Student: Which surface of the target does the binder cover? The target is a tetratricopeptide repeat protein from Alphaproteobacteria, possibly just one domain of it, and the binder is a minibinder of 65 residues.
Target sequence: MTTSISLTWLAESYAKLDQPDEERRCLAEAARVVEINEERVFEAELLRLRGDLLNAASNQSGAEQHYRQAIAVAERQSAKLFQLRASTSLARLWRDQGRRVEAYDLLAPIYNWFTEGFDAPVLKEAKALLDELA
Starting binder sequence: SFERLMKILRSIAEQFIGYGEKGKKASDKIFNTLKKAEKAGSFTKEDLITLADALEDAIDILESN

A model of the two together, with the target as the first chain:
């Protein structure tokens, strides 16, 4: 499996070896990998939002299914902020159902992975919910 | 809130205009529903279901790439 970082390092090597055709190929592939990853993160956000719409339409089972899908997609992409955002949505649903311990146990480990960025809205929202659940 | 959800859904609809004929269909469904909800000042349950269906179409587009 090739990452965009690995392709960028390879392109730099080809540039040092004066192989411009190979450099261009590596950079084009890196851009393609970035586009694919962005689409998966966007998919995770759409799944979460569809969950919100289903919840607002009183379909809590469908909402949970979509929040779980959003979490899984974000996790596969190592997109920790989006994983936290989707987990916060699921934790809110479980809180509203009276499942406070499950909500806390889901959200706390994901929140505690972060060591910086605490001014970001997604981290503030997760913290506020954890404080409520504690 | 209603205003925040309206803003988010408009942004999504705008993005899917560029995803071919299927994307335009999903986008149109969102825009039309948002126009109705804006005049009413709230989302009906029917509106929410229609929007959820449009988002499923959008998700399917992304999954087939």
């Amino acid at each position: 499996m090739t990452t965009s970082i690995s392709l960028t390092w390879l392109a730099e090597s080809y540039a040092k070896l004066d192989q411009p055709d190979e450099e261009r190929r590596c950079l084009a592939e890196a851009a393609r990998v970035v586009e694919i990853n962005e689409e998966r993160v966007f998919e995770a956000e759409l799944l979460r939002l569809r969950g919100d719409l289903l919840n607002a339409a009183s379909n809590q089972s469908g909402a949970e299914q979509h929040y779980r899908q959003a979490i899984a997609v974000a996790e596969r992409q190592s997109a920790k902020l989006f994983q936290l955002r989707a987990s916060t949505s699921l934790a809110r649903l479980w809180r509203d159902q009276g499942r406070r311990v499950e909500a806390y146990d889901l959200l706390a480990p994901i929140y505690n992975w972060f060591t910086e960025g605490f001014d970001a809205p997604v981290l503030k929202e997760a913290k506020a919910l954890l404080d409520e659940l504690a | 809130s209603f205003e925040r959800l309206m803003k988010i859904l408009r942004s999504i609809a705008e993005q899917f205009i560029g995803y071919g004929e299927k994307g335009k269909k999903a986008s149109d469904k969102i825009f039309n529903t948002l126009k109705k909800a804006e005049k009413a000042g709230s989302f009906t349950k029917e509106d929410l279901i229609t929007l959820a269906d449009a988002l499923e179409d959008a998700i399917d587009i992304l999954e087939s790439n």

Tutor: It covers a helical stretch of the target running from Glu39 to Ala57. That surface is mixed: Phe42, Leu46, Leu47, Leu49, Leu53, Leu54, Ala56 and Ala57 are greasy, while Glu39, Arg40, Glu43 and Arg50 carry charge. The binder lays helices 1 and 3 across it, with helix 3 making most of the contacts. Everything here is computed, the structures and the outcomes alike; no laboratory measurement of affinity supports any of it.

Student: Round one is L48V, in helix 3 of the binder. Is complex formation with the target favoured or disfavoured by it?

Tutor: Strongly disfavoured, according to the prediction, so the starting design remains the best design so far. The binder's Leu48 sits against the target's Ala56 and Ala57. With Val48 the model no longer places the binder reliably, so there are no new contacts to read. Valine is smaller than leucine and probably fills the space beside those two alanines less well, though so large a drop is more than the contacts explain.

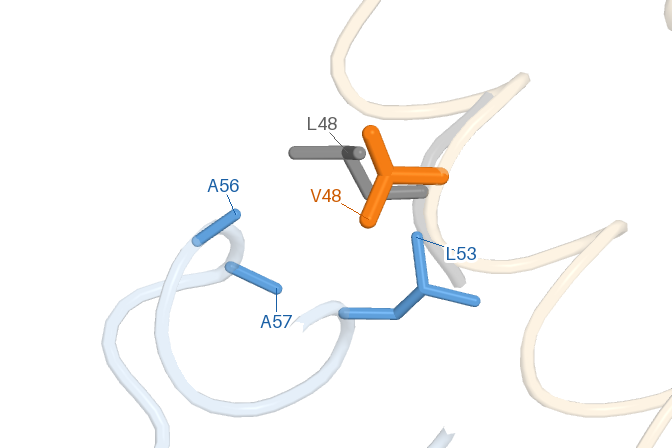
L48V, with the old side chain in gray, the new one in orange and the target's Leu53, Ala56 and Ala57 in blue. These views use one predicted model apiece and draw its polar contacts as dashes; only those that persist from model to model count as bonds in the text.

Student: Next is E56W, also in helix 3. What is the verdict?

Tutor: Detrimental, by a wide margin in the predictions, and the mutation is dropped. The binder's Glu56 lies along the target's Arg50 and forms a salt bridge with it. Trp56 leaves the model without a dependable placement of the binder. The likely reason is charge: tryptophan is large and neutral, so it cannot replace the ion pair.

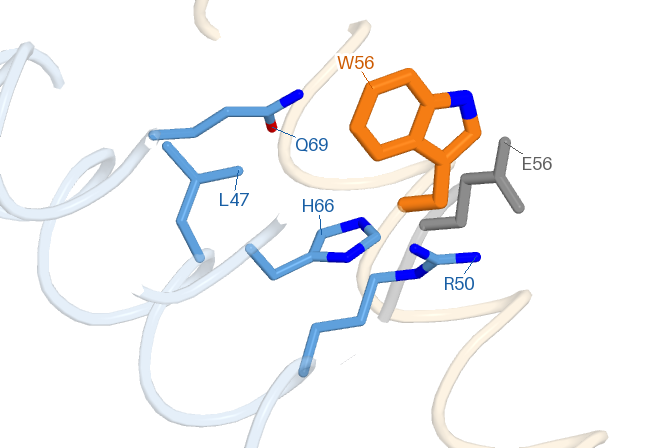
E56W, with the target's Leu47, Arg50, His66 and Gln69.

Student: Round three moves to helix 1 with L5F. Does the variant gain or lose affinity compared with the best design so far?

Tutor: Neither; predicted affinity is about the same, and the starting design stays in place. The binder's Leu5 only grazes the target's Leu49 and Leu53. Phe5 reaches further, resting on Leu49, Asp52 and Leu53, and nearby Ile8 and Leu9 pick up contacts with Leu49 and Leu53 respectively. The contacts don't explain why this extra coverage brings no predicted benefit. It is a useful warning that more contact is not automatically better.

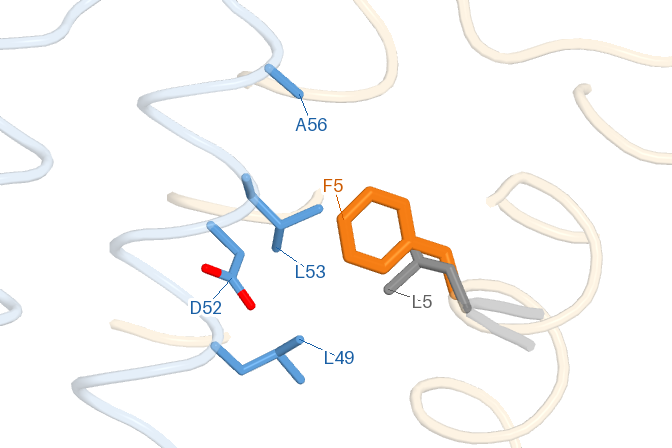
L5F, with the target's Leu49, Asp52, Leu53 and Ala56.

Student: Q15R is also in helix 1. Does it reduce the binder's affinity for the target?

Tutor: No, it is predicted to raise it, and clearly. This variant becomes the best design so far, so position 15 is now arginine. Both the old Gln15 and the new Arg15 lie against the target's Phe42, so the list of contacts is unchanged. What differs is the side chain: arginine is longer and positively charged, and it may suit a place where an aromatic ring has acidic residues in the same region.

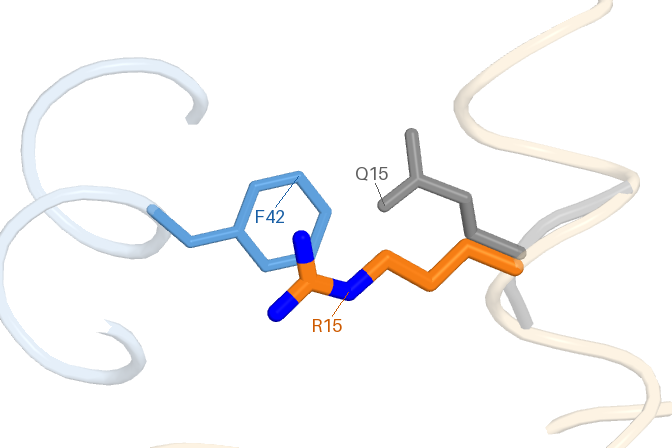
Q15R, with the target's Phe42.

Student: Now the same position changes again, from the new arginine: R15Y. Should we expect the binder to improve?

Tutor: No, the prediction is a decline, a plain one, and Arg15 is kept. Tyr15 still sits on the target's Phe42, so contact with the ring survives. Tyrosine has no positive charge, and that loss is a plausible reason for the lower ranking.

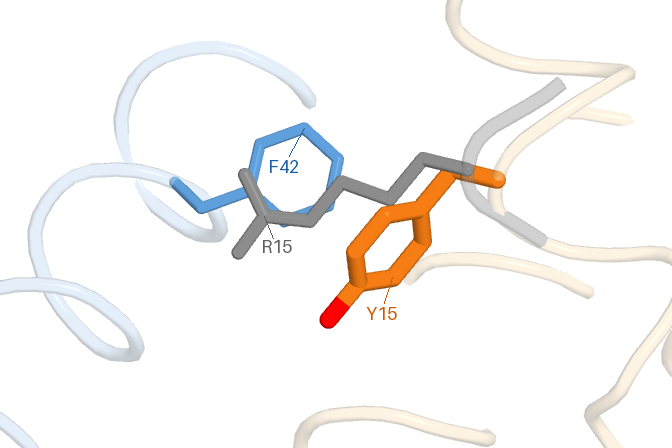
R15Y, with the target's Phe42.

Student: Round six is I49K, in helix 3. Does it impair binding?

Tutor: Yes, binding is predicted to be impaired, plainly though not drastically, and the mutation is not carried forward. The binder's Ile49 makes only slight contact with the target's Ala57, and Lys49 does no more. The visible change is next door, where the binder's Leu51 loses its contact with the target's Leu53. A charged lysine gains nothing obvious beside a small, greasy alanine, which may be part of the cost.

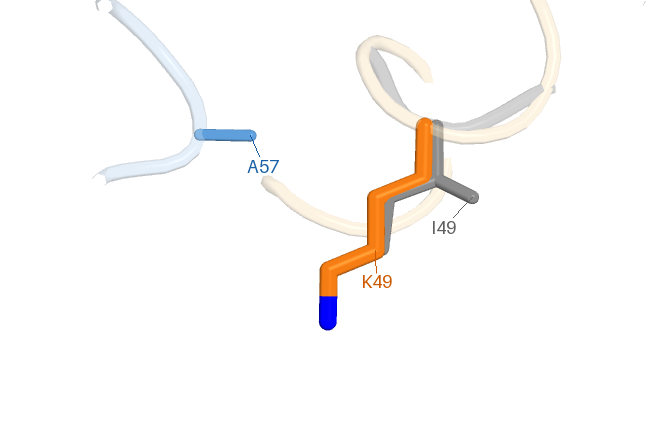
I49K, with the target's Ala57.

Student: Back to helix 1 for R15W. Is complex formation favoured or disfavoured?

Tutor: Disfavoured, and heavily so in the predictions; the best design so far still has Arg15. Trp15 keeps the contact with the target's Phe42, and the binder's Tyr19 even gains a hydrogen bond to the target's Glu39. Neither makes up for the change. As with tyrosine, the arginine's positive charge is gone, which probably matters, but the contacts alone don't account for the size of the drop.

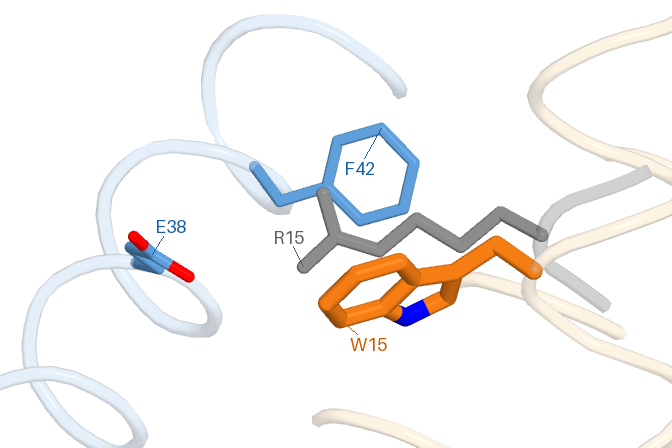
R15W, with the target's Glu38 and Phe42.

Student: And the verdict on L51A, in helix 3?

Tutor: Detrimental, a plain predicted loss, so Leu51 stays. In the best design so far, Leu51 lies against the target's Leu53. Ala51 hardly reaches it. The binder's Leu5 now settles on Leu53 instead, yet the design still ranks lower. Alanine's short side chain leaves less greasy surface to cover that leucine, which is the likeliest reason.

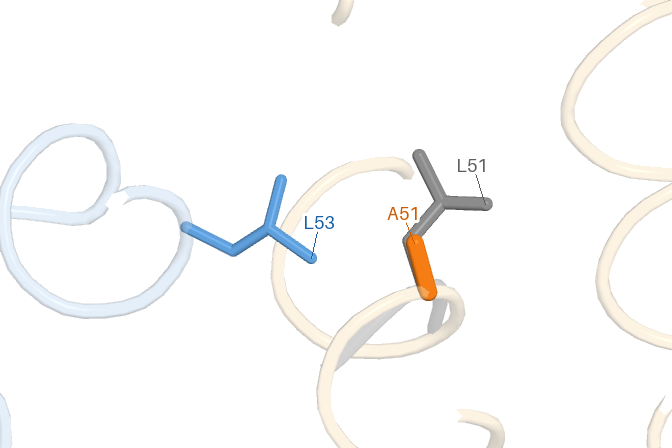
L51A, with the target's Leu53.

Student: Position 15 comes up once more, with R15F. Does this variant gain or lose affinity?

Tutor: It loses affinity, with a large predicted drop, and Arg15 is retained. Phe15 touches the target's Phe42 just as arginine does. One might expect two aromatic rings to go well together, but the predictions disagree. Phenylalanine, tyrosine and tryptophan all keep the contact, lack the positive charge and rank below arginine, which is consistent with the charge being useful here.

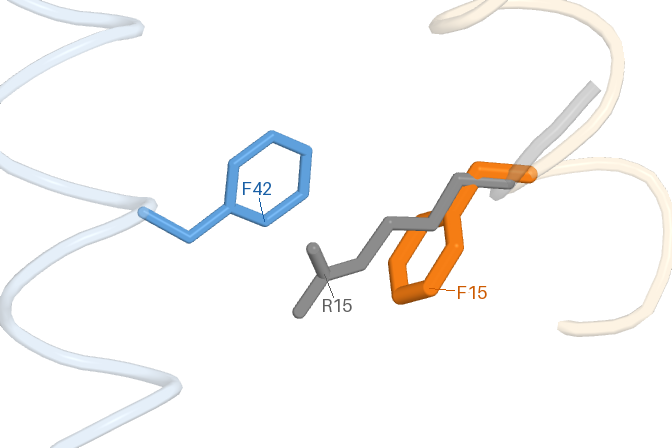
R15F, with the target's Phe42.

Student: What about L5I, in helix 1? Does it reduce the binder's affinity?

Tutor: No, the prediction leaves it about as it was, so the mutation is not adopted. The binder's Leu5 has only a light touch on the target's Leu53, and Ile5 has no lasting contact at all. Leu51 also loses its contact with Leu53 in this model, without a matching fall in rank. Position 5 probably tolerates the swap because it contributes little to begin with.

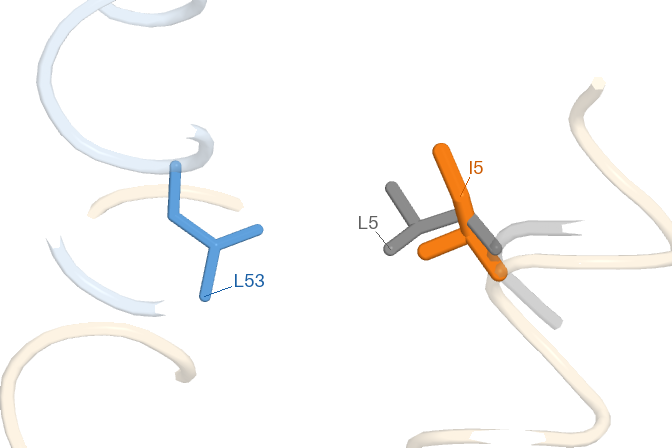
L5I, with the target's Leu53.

Student: N32D is in helix 2, which hasn't come up yet. If we introduce it, should we expect the binder to improve?

Tutor: No, no meaningful change is expected, and Asn32 stays. Neither Asn32 nor Asp32 has a steady contact with the target. The mutation adds a negative charge, but apparently too far from the interface to matter.

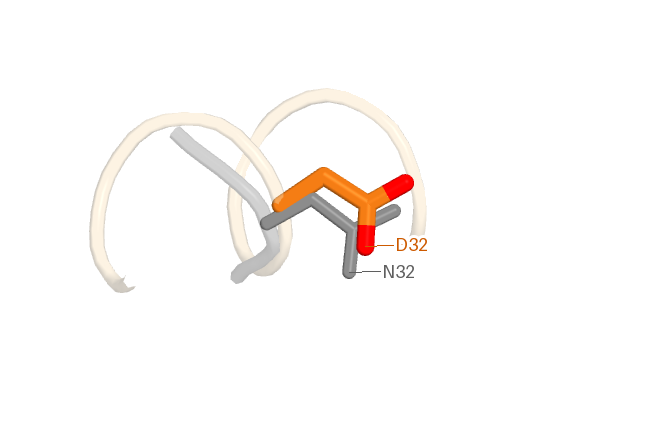
N32D, with no target residue close enough to be drawn.

Student: Round twelve returns to helix 3 with A52W. Does it impair binding?

Tutor: Yes, binding is predicted to be badly impaired, and Ala52 is kept. This small residue rests against the target's Leu53 and Leu54, and its backbone forms a hydrogen bond to Arg50. With Trp52 the model finds no trustworthy placement for the binder. Size is the natural explanation: a bulky tryptophan probably doesn't fit where an alanine sits so close to the target.

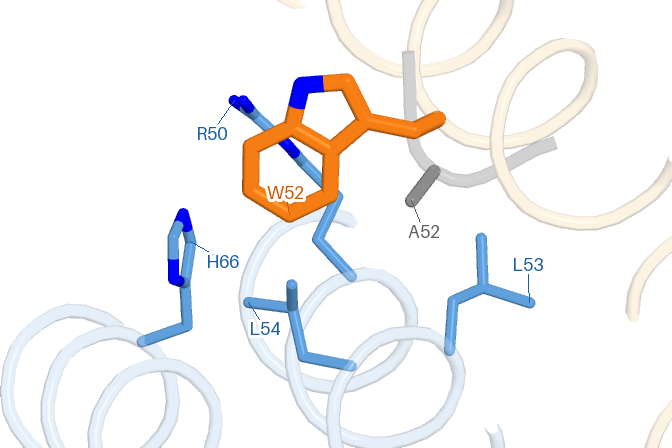
A52W, with the target's Arg50, Leu53, Leu54 and His66.

Student: I59M swaps one greasy residue for another in helix 3. Is complex formation favoured or disfavoured?

Tutor: Disfavoured, with a large predicted penalty, so Ile59 remains. Ile59 sits on the target's Leu46 and Leu47. Met59 holds both and adds Arg50, but contacts are lost nearby: the binder's Leu62 leaves the target's Glu39, and Glu63 leaves Glu43. Methionine is longer and more flexible than isoleucine, and may disturb the fit around it.

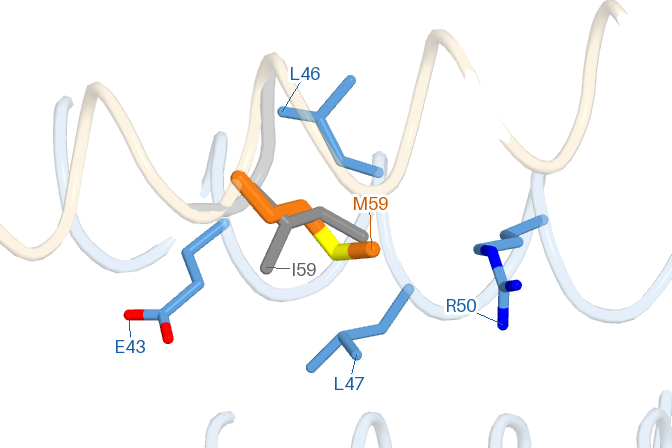
I59M, with the target's Glu43, Leu46, Leu47 and Arg50.

Student: Position 51 is tested again, this time with L51Q. Verdict?

Tutor: Detrimental, again a plain predicted loss, and Leu51 is still in the best design so far. Gln51 does keep contact with the target's Leu53, and the binder's Leu5 joins it there. The difference is probably polarity: glutamine is close to leucine in size but is a poorer partner for a greasy leucine.

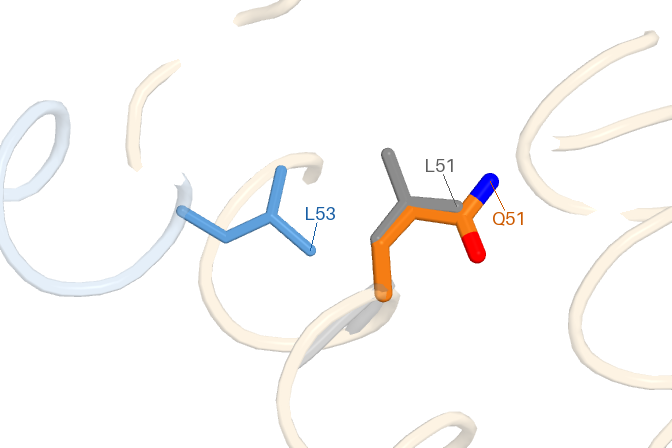
L51Q, with the target's Leu53.

Student: Then I59A, back at position 59. Does it gain or lose affinity?

Tutor: It loses affinity, with a large drop predicted, and Ile59 is kept. Ile59's contacts with the target's Leu46 and Leu47 can't be compared with new ones, because the model gives no reliable placement once Ala59 is in. Alanine is probably too small to cover those two leucines.

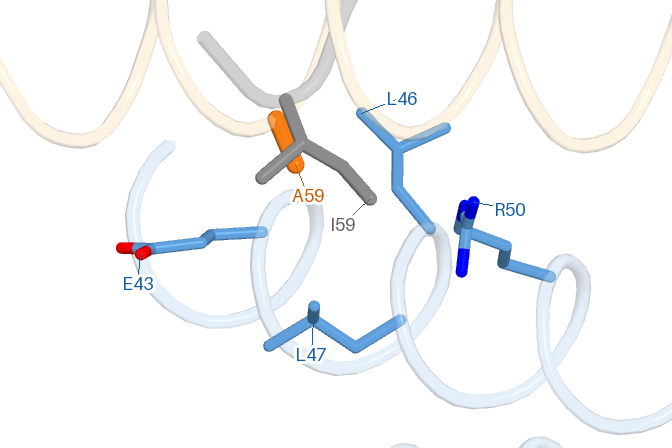
I59A, with the target's Glu43, Leu46, Leu47 and Arg50.

Student: Y19R lies in the loop after helix 1. Does it reduce the binder's affinity?

Tutor: No, it is predicted to raise it, by a plain margin. The variant becomes the best design so far, now carrying both Arg15 and Arg19. Tyr19 has only a faint contact with the target's Glu39, whereas Arg19 forms a salt bridge with it. Opposite charges meeting is the likely source of the gain.

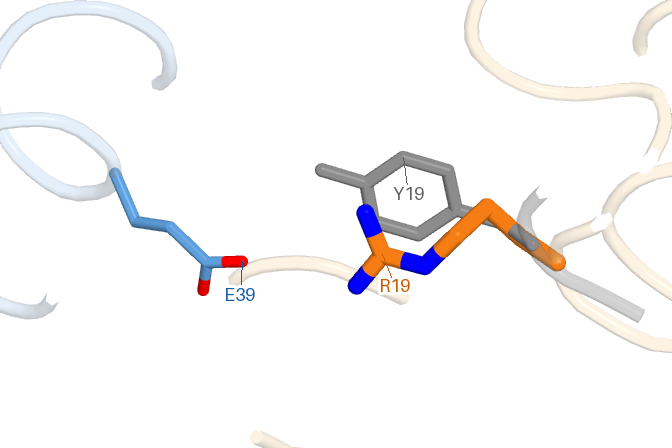
Y19R, with the target's Glu39.

Student: Round seventeen is L62A, near the end of helix 3. Should we expect the binder to improve?

Tutor: No, a steep decline is predicted, and Leu62 stays. Leu62 lies against the target's Phe42 and Glu43, and its backbone forms a hydrogen bond to Arg40. Ala62 keeps only the contact with Glu43. The smaller side chain probably leaves Phe42 less well covered, and the backbone hydrogen bond is lost as well.

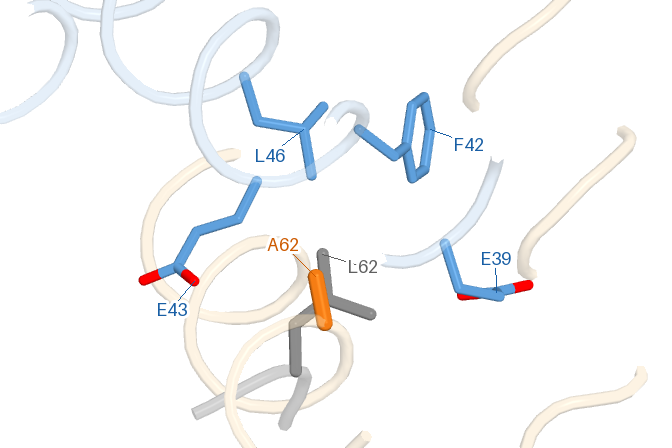
L62A, with the target's Glu39, Phe42, Glu43 and Leu46.

Student: So which design stands as the overall best?

Tutor: The one with Q15R/Y19R, which is predicted to be far better than the starting design.
Final binder sequence: SFERLMKILRSIAERFIGRGEKGKKASDKIFNTLKKAEKAGSFTKEDLITLADALEDAIDILESN

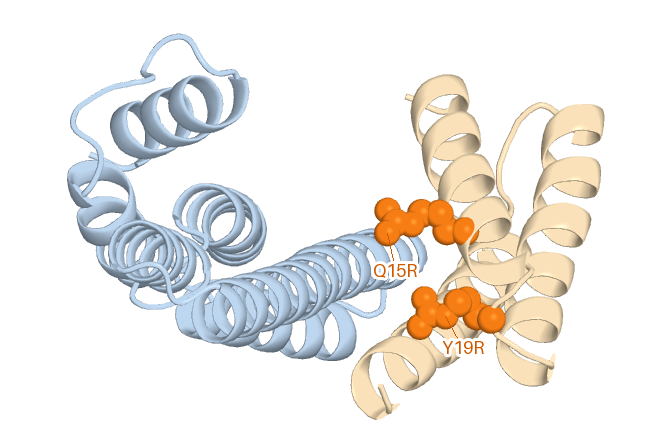
The whole final complex, with the target in pale blue, the binder in pale orange and the side chains that differ from the start as orange spheres.

Student: What does this target want from a binder?

Tutor: The predictions favor a greasy, closely fitted helix 3 with charges placed at chosen points. Leu48 beside the target's Ala56 and Ala57, Ile59 on Leu46 and Leu47, and Leu62 on Phe42 all need their particular greasy side chains; every replacement tried there ranks far lower. Position 51 also prefers leucine, less sharply. Position 52 should stay small, since tryptophan is heavily penalised, and position 56 should keep its glutamate to pair with the target's Arg50.

On the helix 1 side, the predictions favor positive charge. Arg19 pairs with the target's Glu39, and Arg15 on Phe42 outranks glutamine and all three aromatics, though why is less certain because the contact with Phe42 never changes. Avoid aromatics at 15 and lysine at 49. Positions 5 and 32 tolerate the few changes tried, so they are poor places to look for gains.